Client: My target is the copper chaperone PCu(A)C from a Moraxellaceae bacterium, or possibly one domain of it: MTGGMMGFKRGMWMLVMLLPLSVQAAGNDVPPVQVMSAWVPEPPSVSRNAAAYVTVLGGGQNDILLGATSPVAEVVELHETSVAGGVLRMRPVATLPVSARQRIEFSPGGLHFMLINLSKPLRVGEKVPLELRFEKSGRIRTEAEVRSLPPAPAAGAEDMHHHSHH

My starting binder is a nanobody: EVQLVESGGGLVQAGGSLRLFCAASGFDVVLDFMAWLRQAPGKRREWVALITDVGMIIYADSVKDRFTISRDNAKNTVSLQMNSLKPEDTAIYFCARAKGDEVILWGQGTQVTVSS

Predicted complex (target, then binder):
């Protein structure tokens, strides 16, 4: 009667199958926010800062603008400026809610980006890269055209509409 | 020495115009927020017009389309063109240097009186 000890040490090698962890891509199944009509008024040549304006069009769901960056500036901040009832209010805006299909136009008497500590002068006709970060829509890149500032508004700024025809 | 000196105030009939000037010394107006504020008798001082270090221009609603702020970087001056003046525009007008929405330097003011 021979004890069968010889077979058990033949190296029963168990291959551990590492199952790949499936990362479910959380696809955005609704239209994202759109960023359009981006522009920068040419700053004074001695300025280390610039303003930037965009139009934000909400997508298929509520979203939040969390911030922005540009390679031409150390910091990009969202600001709001108004004069109401003789009171000037200027404040940084940490985040901006964007309702579904909401249109938000940036303007000097409203919302704007401040491009703080420019790495180089900005000149008319240059394109300034701008990347906006949204909670749902993610990172949206646009280019802001540097434009000459129009002259300061004169009395009767409404006269511009006198010459508008189709 | 750092200072602001206003000029150009006076008496004008309703519907008339005035141009205010502000001469700055000791700093460059192009590098700062420059503003006009006004104070009517018995009222608090109110913001009228602002031009920022990046060239943004903001007006109070009460003066929009009638007043124009501008600056002359070569002369280191800020101007306020006031058209279609009303009795309600009667006030002492102050040139101001600001940091954000906080005034950090005042001129002495110039009187504007609009008679009916």
């Amino acid at each position: 009667m021979t004890g069968g000890m010889m077979g058990f040490k033949r190296g029963m090698w168990m291959l551990v199958m590492l199952l790949p962890l499936s990362v479910q891509a959380a696809g955005n199944d609704v239209p994202p926010v759109q960023v359009m009509s981006a522009w920068v008024p040419e700053p004074p040549s001695v300025s280390r800062n610039a303003a930037a304006y965009v139009t934000v069009l909400g997508g298929g769901q509520n979203d939040i603008l969390l911030g922005a960056t540009s390679p031409v500036a150390e910091v990009v901040e969202l600001h709001e400026t108004s004069v109401a009832g003789g009171v000037l209010r200027m404040r940084p805006v940490a985040t901006l809610p964007v309702s579904a299909r909401q249109r938000i136009e940036f303007s000097p008497g409203g919302l704007h980006f401040m491009l703080i500590n420019l790495s180089k002068p900005l000149r008319v006709g240059e394109k300034v890269p701008l990347e906006l970060r949204f909670e749902k829509s993610g990172r949206i890149r646009t280019e802001a055209e540097v434009r000459s500032l129009p002259p300061a508004p004169a009395a009767g700024a409404e006269d511009m509409h006198h010459h508008s025809h189709h | 020495e750092v200072q602001l000196v206003e000029s150009g105030g006076g008496l004008v009939q309703a519907g008339g115009s005035l141009r205010l000037f502000c001469a700055a010394s000791g700093f460059d107006v192009v590098l700062d927020f420059m503003a006009w504020l006004r104070q009517a008798p018995g009222k608090r001082r109110e913001w009228v017009a602002l031009i920022t270090d990046v060239g943004m221009i903001i007006y109070a609603d009460s003066v929009k389309d009638r007043f124009t702020i501008s600056r002359d970087n070569a002369k280191n001056t800020v101007s306020l063109q006031m058209n279609s003046l009303k009795p309600e525009d009667t006030a002492i007008y102050f040139c101001a240097r600001a940091k954000g929405d906080e005034v950090i330097l005042w001129g002495q003011g110039t009187q504007v009186t609009v008679s009916s």

Where does it sit?

Consultant: Numbering each chain sequentially, with no antibody scheme, CDR1 lies against the target's Pro44, Val46 and Met90. CDR2 spans target residues including Ala51, Leu88, His112 and Met114, while CDR3 meets Leu88 and Met90. The framework's Trp47 forms a backbone hydrogen bond with the target's Gly86. All structures and binding changes here are computed, and none is confirmed by measurement.

Client: True or false: Ile57Leu with Asp101Glu would boost affinity.

Consultant: True, predicted affinity rises, making this the current lead. In CDR3, Glu101 keeps the hydrogen bond to the target's Met90 backbone and the packing on Leu88 and Met90, and the longer side chain also reaches Arg89. Leu57 in CDR2 only grazes the target's Pro108, as isoleucine does. The added reach may help, though neither mutation is tested alone.

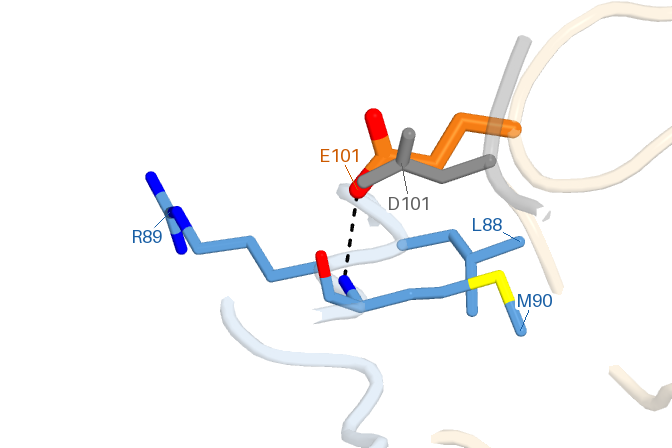
Asp101Glu is shown by the target's Leu88, Arg89 and Met90, with the old side chain gray, the new one orange and target residues blue. Dashes in these pictures mark polar contacts in a single prediction; the text goes by what most predictions agree on, which may be fewer bonds.

Client: How do Val30Gly, Leu31Tyr and Met56Leu affect recognition?

Consultant: Predicted recognition suffers badly. In CDR1, Gly30 gives up valine's packing on the target's Pro44 and Val46. Tyr31 sits more firmly on Val46, and Leu56 in CDR2 adds the target's Tyr53 to Ala51 and His112, but those gains may not offset the lost hydrophobic cover.

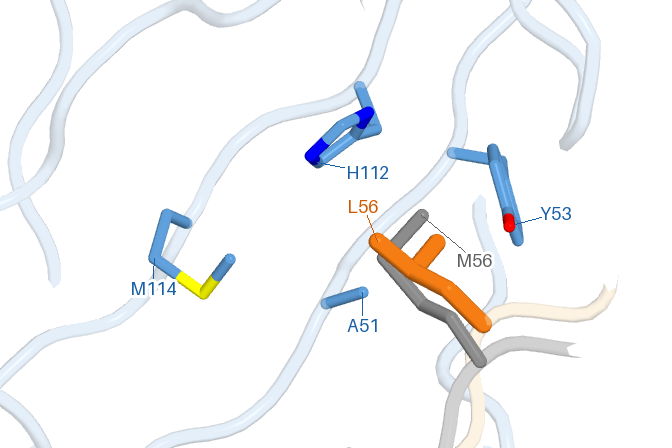
Met56Leu is shown with the target's Ala51, Tyr53, His112 and Met114.

Client: Is the Asp53Thr, Ile58Thr, Gly100Ser variant better than the current lead, worse or the same?

Consultant: Much worse, by prediction, with no reliable docking arrangement. In the lead, Ile58 rests on the target's Thr81 and Gly109, while the binder's Asp53 and Gly100 make only glancing contacts. A smaller, polar threonine might weaken that packing, but there are no new contacts to check.

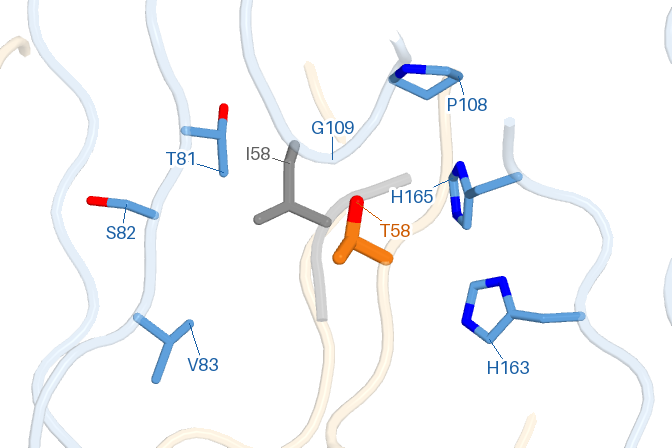
Ile58Thr is shown near the target's Thr81, Val83, Pro108 and Gly109.

Client: Are Leu50Phe, Leu57Lys and Tyr59Val together neutral for binding?

Consultant: No, they are predicted to be very detrimental, and the binder's position is uncertain. In the lead's CDR2, Leu50 packs against the target's Leu88, while Leu57 and Tyr59 skim its Pro108 and Val83. An added ring or charge could disturb these nonpolar contacts, but that is conjecture.

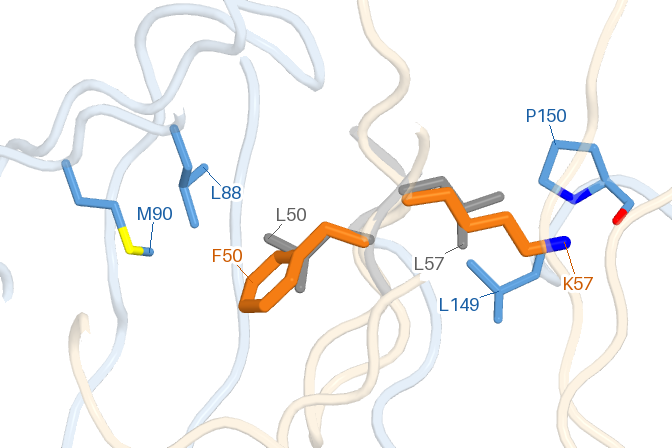
Leu50Phe and Leu57Lys are overlaid on the lead's pose, near the target's Leu88, Met90, Leu149 and Pro150.

Client: Would you expect Gly55Pro with Gly100Ser to help the binder engage?

Consultant: No, modelled engagement seems unaffected, so the lead stays. Pro55 brushes the target's Pro41, Glu42 and Tyr53 as well as Pro44 and Leu149, without packing firmly, and the binder's Val54 loses the target's Met114. Ser100 remains peripheral. Its tolerance here suggests that the earlier threonine variant's trouble lies at binder position 53 or 58.

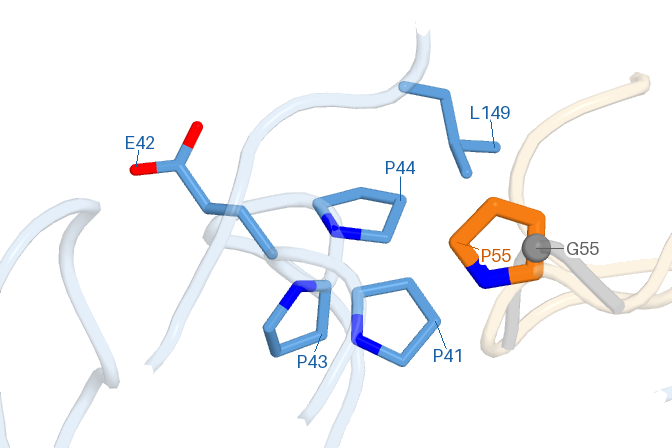
Gly55Pro is shown by the target's Pro41, Glu42, Pro43, Pro44 and Leu149.

Client: True or false: Leu31Ile, Leu50Ser and Glu101Val would raise affinity.

Consultant: False; predicted affinity falls sharply. Val101 still packs on the target's Leu88, Arg89 and Met90, but its side chain cannot hydrogen-bond to the Met90 backbone. Little Ser50 hardly reaches Leu88, Ile31 leaves the target's Val46, and the binder's Trp47 loses some packing. Several supports go at once.

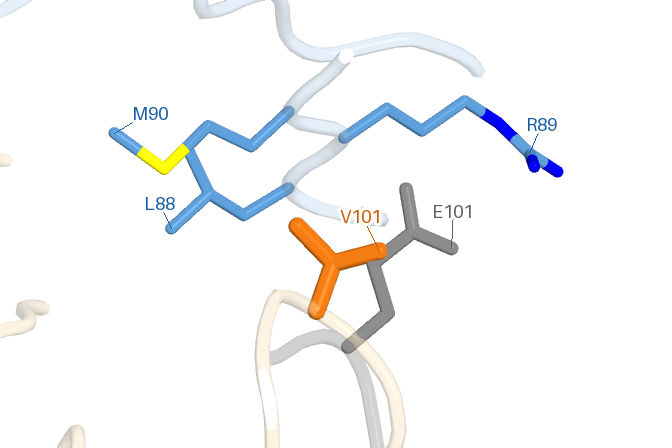
Glu101Val is shown against the target's Leu88, Arg89 and Met90.

Client: Could you help me understand what Val30Gly, Leu57Ile and Gly100His do to recognition?

Consultant: It suffers greatly in the prediction, which gives no trustworthy pose. Glycine again removes the side chain covering the target's Pro44 and Val46, and histidine adds bulk near its Leu88 and Met90. Ile57 simply restores the starting residue, so the other two seem likelier causes.

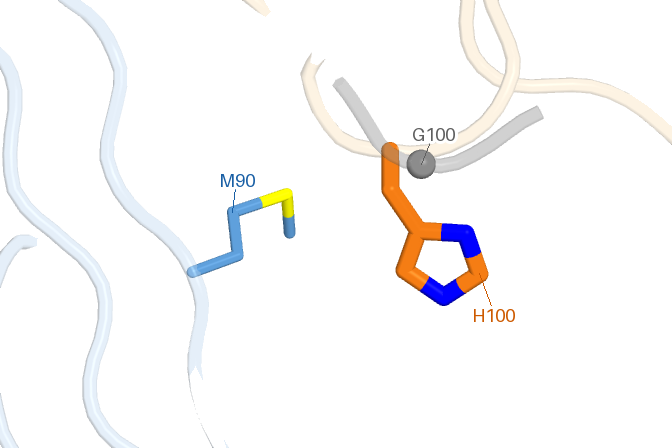
Gly100His is shown beside the target's Met90.

Client: How does the Leu31Val, Val54Ala, Tyr59Met variant compare with the lead?

Consultant: Predicted binding is about the same, and the lead is unchanged. Val31 and Met59 shed faint contacts with the target's Val46 and Val83. Ala54 keeps the target's Asn49 and Ala50 but falls short of Met114. New backbone hydrogen bonds, from the binder's Asp53 and Asp61 to the target's Ser47 and Val83 respectively, may compensate.

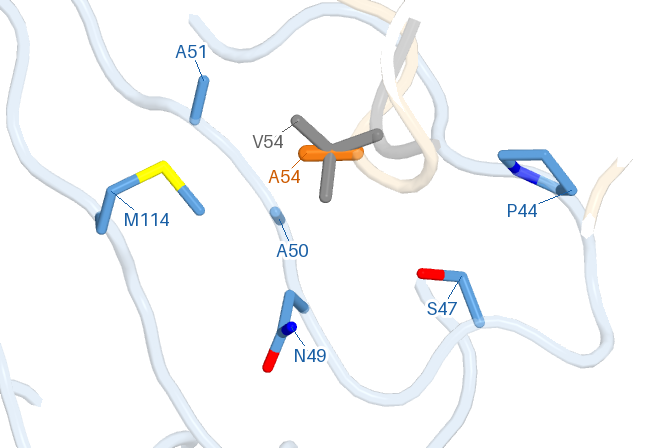
Val54Ala is shown near the target's Asn49, Ala50, Ala51 and Met114.

Client: Is combining Asp53Phe, Val54Leu and Gly55Leu a neutral change?

Consultant: No, it is predicted to do serious harm, leaving no dependable placement. In the lead, this CDR2 stretch faces the target's Pro44, Ser47, Asn49, Ala50 and Met114. Three adjacent, larger hydrophobic side chains might crowd it or reshape the loop, though none can be singled out.

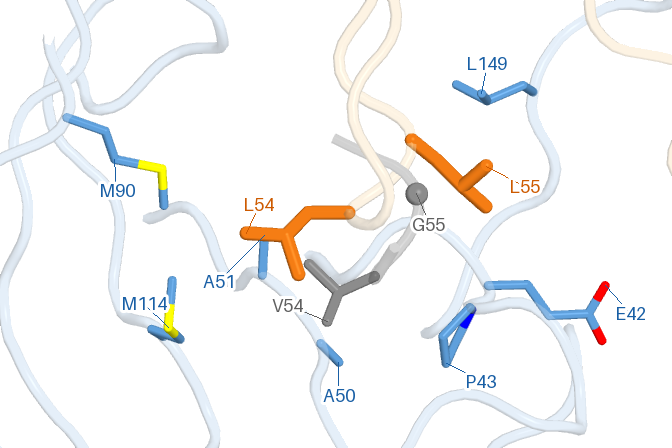
Val54Leu and Gly55Leu are shown near the target's Ala50, Ala51, Met114 and Leu149.

Client: Should Leu50Phe, Gly55Leu and Glu101Met help engagement?

Consultant: No, they are expected to hinder it severely. Phe50 keeps the target's Leu88 and Leu55 packs on its Leu149, but Met101 loses the hydrogen bond to Met90. The binder also loses Phe33's contact with Met90 and Trp47's backbone bond to the target's Gly86. Extra hydrophobic packing seems a poor trade for those bonds.

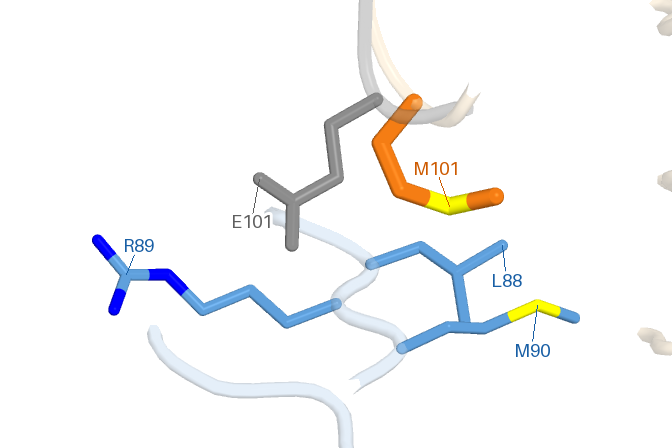
Glu101Met is shown with the target's Leu88, Arg89 and Met90.

Client: True or false: Val30Asp, Leu57Thr and Ile58Leu would strengthen binding.

Consultant: False; computed affinity drops steeply. Asp30 only skims the target's Pro44 and Val46, a nonpolar patch that probably suits a charge poorly. Thr57 remains marginal, and Leu58 keeps the target's Thr81 while swapping Gly109 for Pro108. The binder's Trp47 and Ala60 both lose the target's Val83.

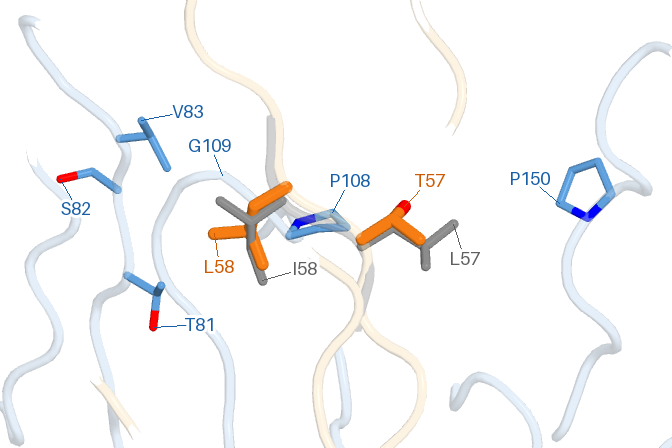
Ile58Leu and Leu57Thr are shown near the target's Thr81, Val83, Pro108 and Gly109.

Client: I wonder how Val54Met, Gly55Gln and Glu101Asp affect recognition.

Consultant: Predicted recognition improves, and this becomes the current lead. Flexible Met54 adds the target's Ala51 to Asn49, Ala50 and Met114, while Gln55 packs on its Pro41 and Leu149, where glycine offers almost nothing. Asp101 gives up Arg89 but keeps the Met90 hydrogen bond. The pose shifts, and the backbone bond between the binder's Asp53 and the target's Ser47 appears. Fuller CDR2 packing is a plausible explanation.

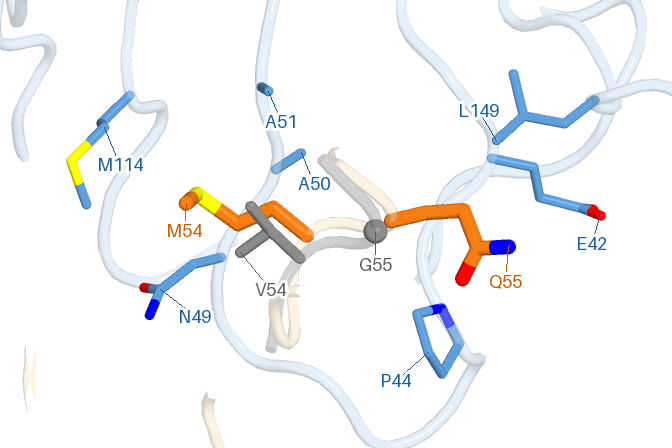
Val54Met and Gly55Gln are shown with the target's Asn49, Ala50, Ala51, Met114 and Leu149.

Client: Is the Phe33Asp, Leu57Thr, Gly100Ala variant better, worse or the same?

Consultant: Far worse, as modelled. Asp33 abandons the target's Met90, against which the aromatic ring packs in the lead. Thr57 loosens leucine's newly acquired hold on the target's Leu149. Ala100 stays peripheral, but the binder's Asp101 loses its hydrogen bond. Both exposed nonpolar residues plausibly need their larger partners.

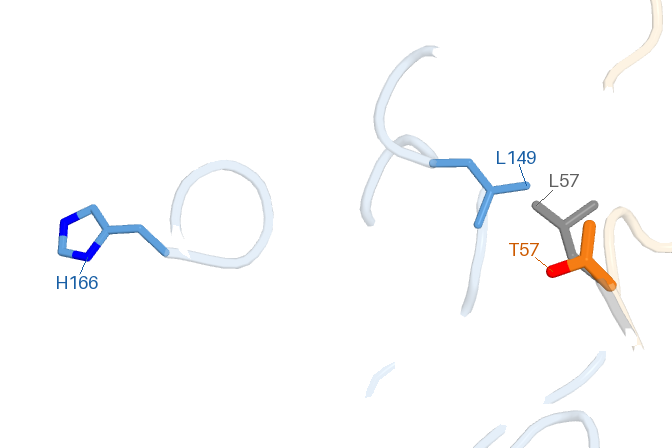
Leu57Thr is shown near the target's Leu149 and His166.

Client: Are Val30Thr, Leu31Ile and Gly100Ala neutral together?

Consultant: No, they are predicted to be detrimental. Thr30 keeps the target's Pro44, but neither it nor Ile31 holds Val46 as the lead's residues do. Ala100 gains packing on the target's Met90, while the binder's Asp101 loses its bond there. Either loss could account for the decline.

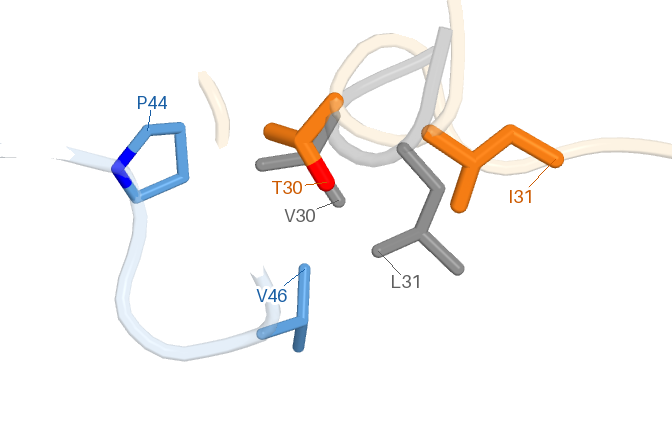
Val30Thr and Leu31Ile are shown by the target's Pro44 and Val46.

Client: Would you expect Met56Glu, Leu57Asn and Tyr59Met to aid engagement?

Consultant: No, predicted engagement is much poorer. Glu56 gains hydrogen bonds to the target's Tyr53 and His112 but loses Pro108. Asn57 slackens on the target's Leu149, Met59 stays marginal, and the binder's Asp101 again loses its bond. The new bonds may not repay the cost of taking a charge out of water and giving up nonpolar packing.

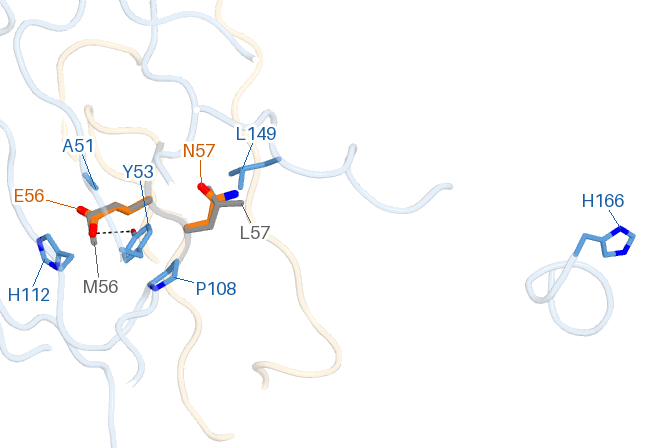
Met56Glu and Leu57Asn are shown with the target's Ala51, Tyr53, Pro108, His112 and Leu149.

Client: True or false: Asp32Tyr, Met54Val and Gln55Gly would increase affinity.

Consultant: False; predicted affinity goes down a long way. The two reversions surrender packing on the target's Ala51, Pro41 and Leu149. The binder's Met56 and Leu57 lose contacts too, and Asp101 its hydrogen bond. This supports the value of Met54 and Gln55, although Tyr32, which like aspartate makes no lasting target contact, could act indirectly.

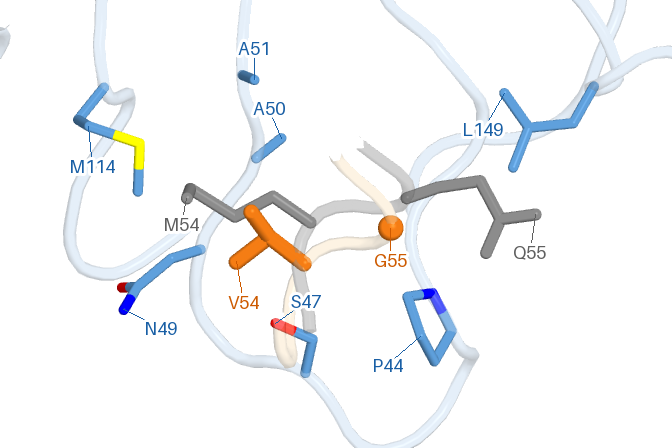
Met54Val and Gln55Gly are shown near the target's Asn49, Ala50, Ala51, Met114 and Leu149.

Client: What is the effect of Asp32Asn, Phe33Tyr and Lys99Arg on recognition?

Consultant: It improves in the prediction, so this variant is now the current lead. Tyr33 preserves the aromatic packing on the target's Met90. Binder positions 32 in CDR1 and 99 in CDR3 make no persistent target contact before or after, so the contacts do not explain the gain.

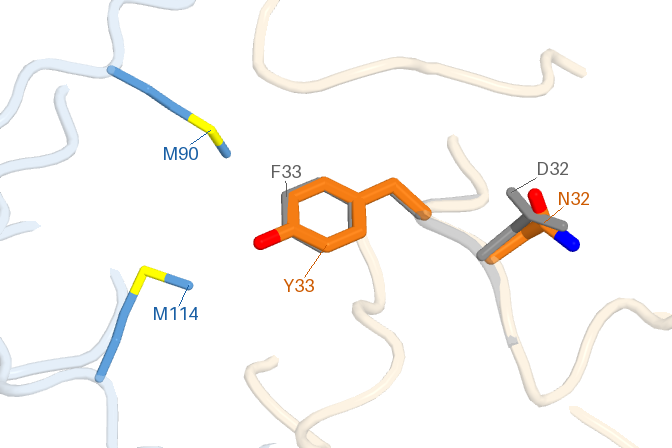
Phe33Tyr and Asp32Asn are shown near the target's Met90 and Met114.

Client: Can you tell me whether Asp53Asn with Asp101Leu is better, worse or the same?

Consultant: Considerably worse, by prediction. Asn53 keeps the backbone bond to the target's Ser47. Leu101 packs on the target's Leu88, Arg89 and Met90, as the lead's aspartate does, but loses the hydrogen bond. That echoes valine and methionine here and suggests packing alone is insufficient.

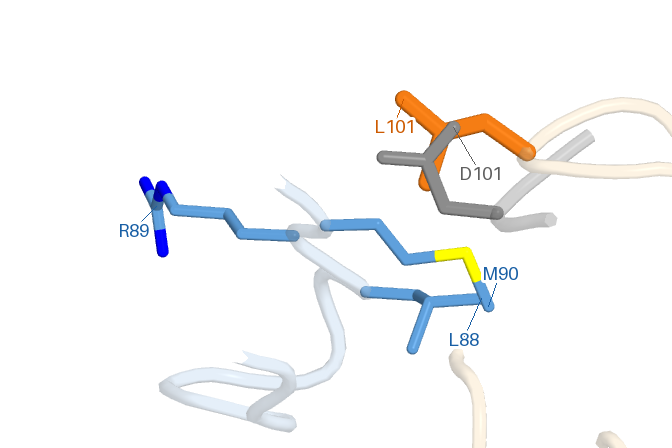
Asp101Leu is shown against the target's Leu88, Arg89 and Met90.

Client: Which design is best overall?

Consultant: The current lead, carrying Asp32Asn, Phe33Tyr, Val54Met, Gly55Gln, Ile57Leu and Lys99Arg, with position 101 back at aspartate. Its modelled interface is confident, and it is predicted to bind far better than the starting design: EVQLVESGGGLVQAGGSLRLFCAASGFDVVLNYMAWLRQAPGKRREWVALITDMQMLIYADSVKDRFTISRDNAKNTVSLQMNSLKPEDTAIYFCARARGDEVILWGQGTQVTVSS

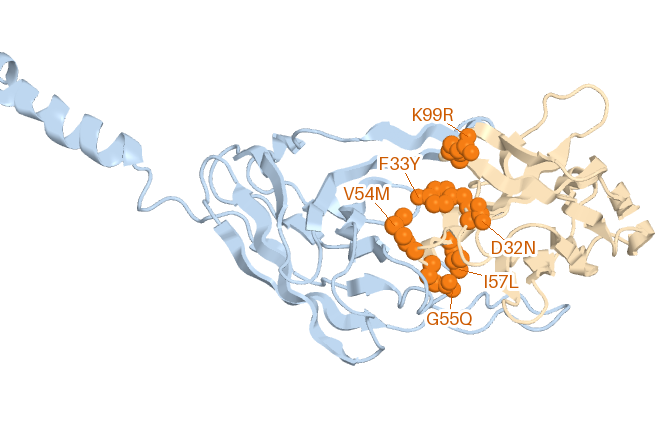
The final complex shows the target in pale blue, the binder in pale orange and side chains differing from the start as orange spheres.

Client: What does this target want from a binder?

Consultant: The predictions favor aspartate or glutamate at binder position 101, hydrogen-bonded to the target's Met90 backbone, and an aromatic ring at 33 against Met90. In CDR1, they also favor hydrophobic Val30 over the target's Pro44 and Val46.

In CDR2, they favor the long, uncharged Met54, Gln55 and Met56 across the target's Pro41, Ala51, His112 and Met114, with Leu57 on its Leu149 and Ile58 on its Thr81 and Gly109. The binder's Leu50 and the backbone bond from Trp47 to the target's Gly86 are worth preserving.

They disfavor hydrophobic residues at binder position 101, glycine or aspartate at 30, aspartate at 33, and threonine, asparagine or lysine at 57. Every variant combines mutations, so these preferences are inferred from patterns rather than established one residue at a time.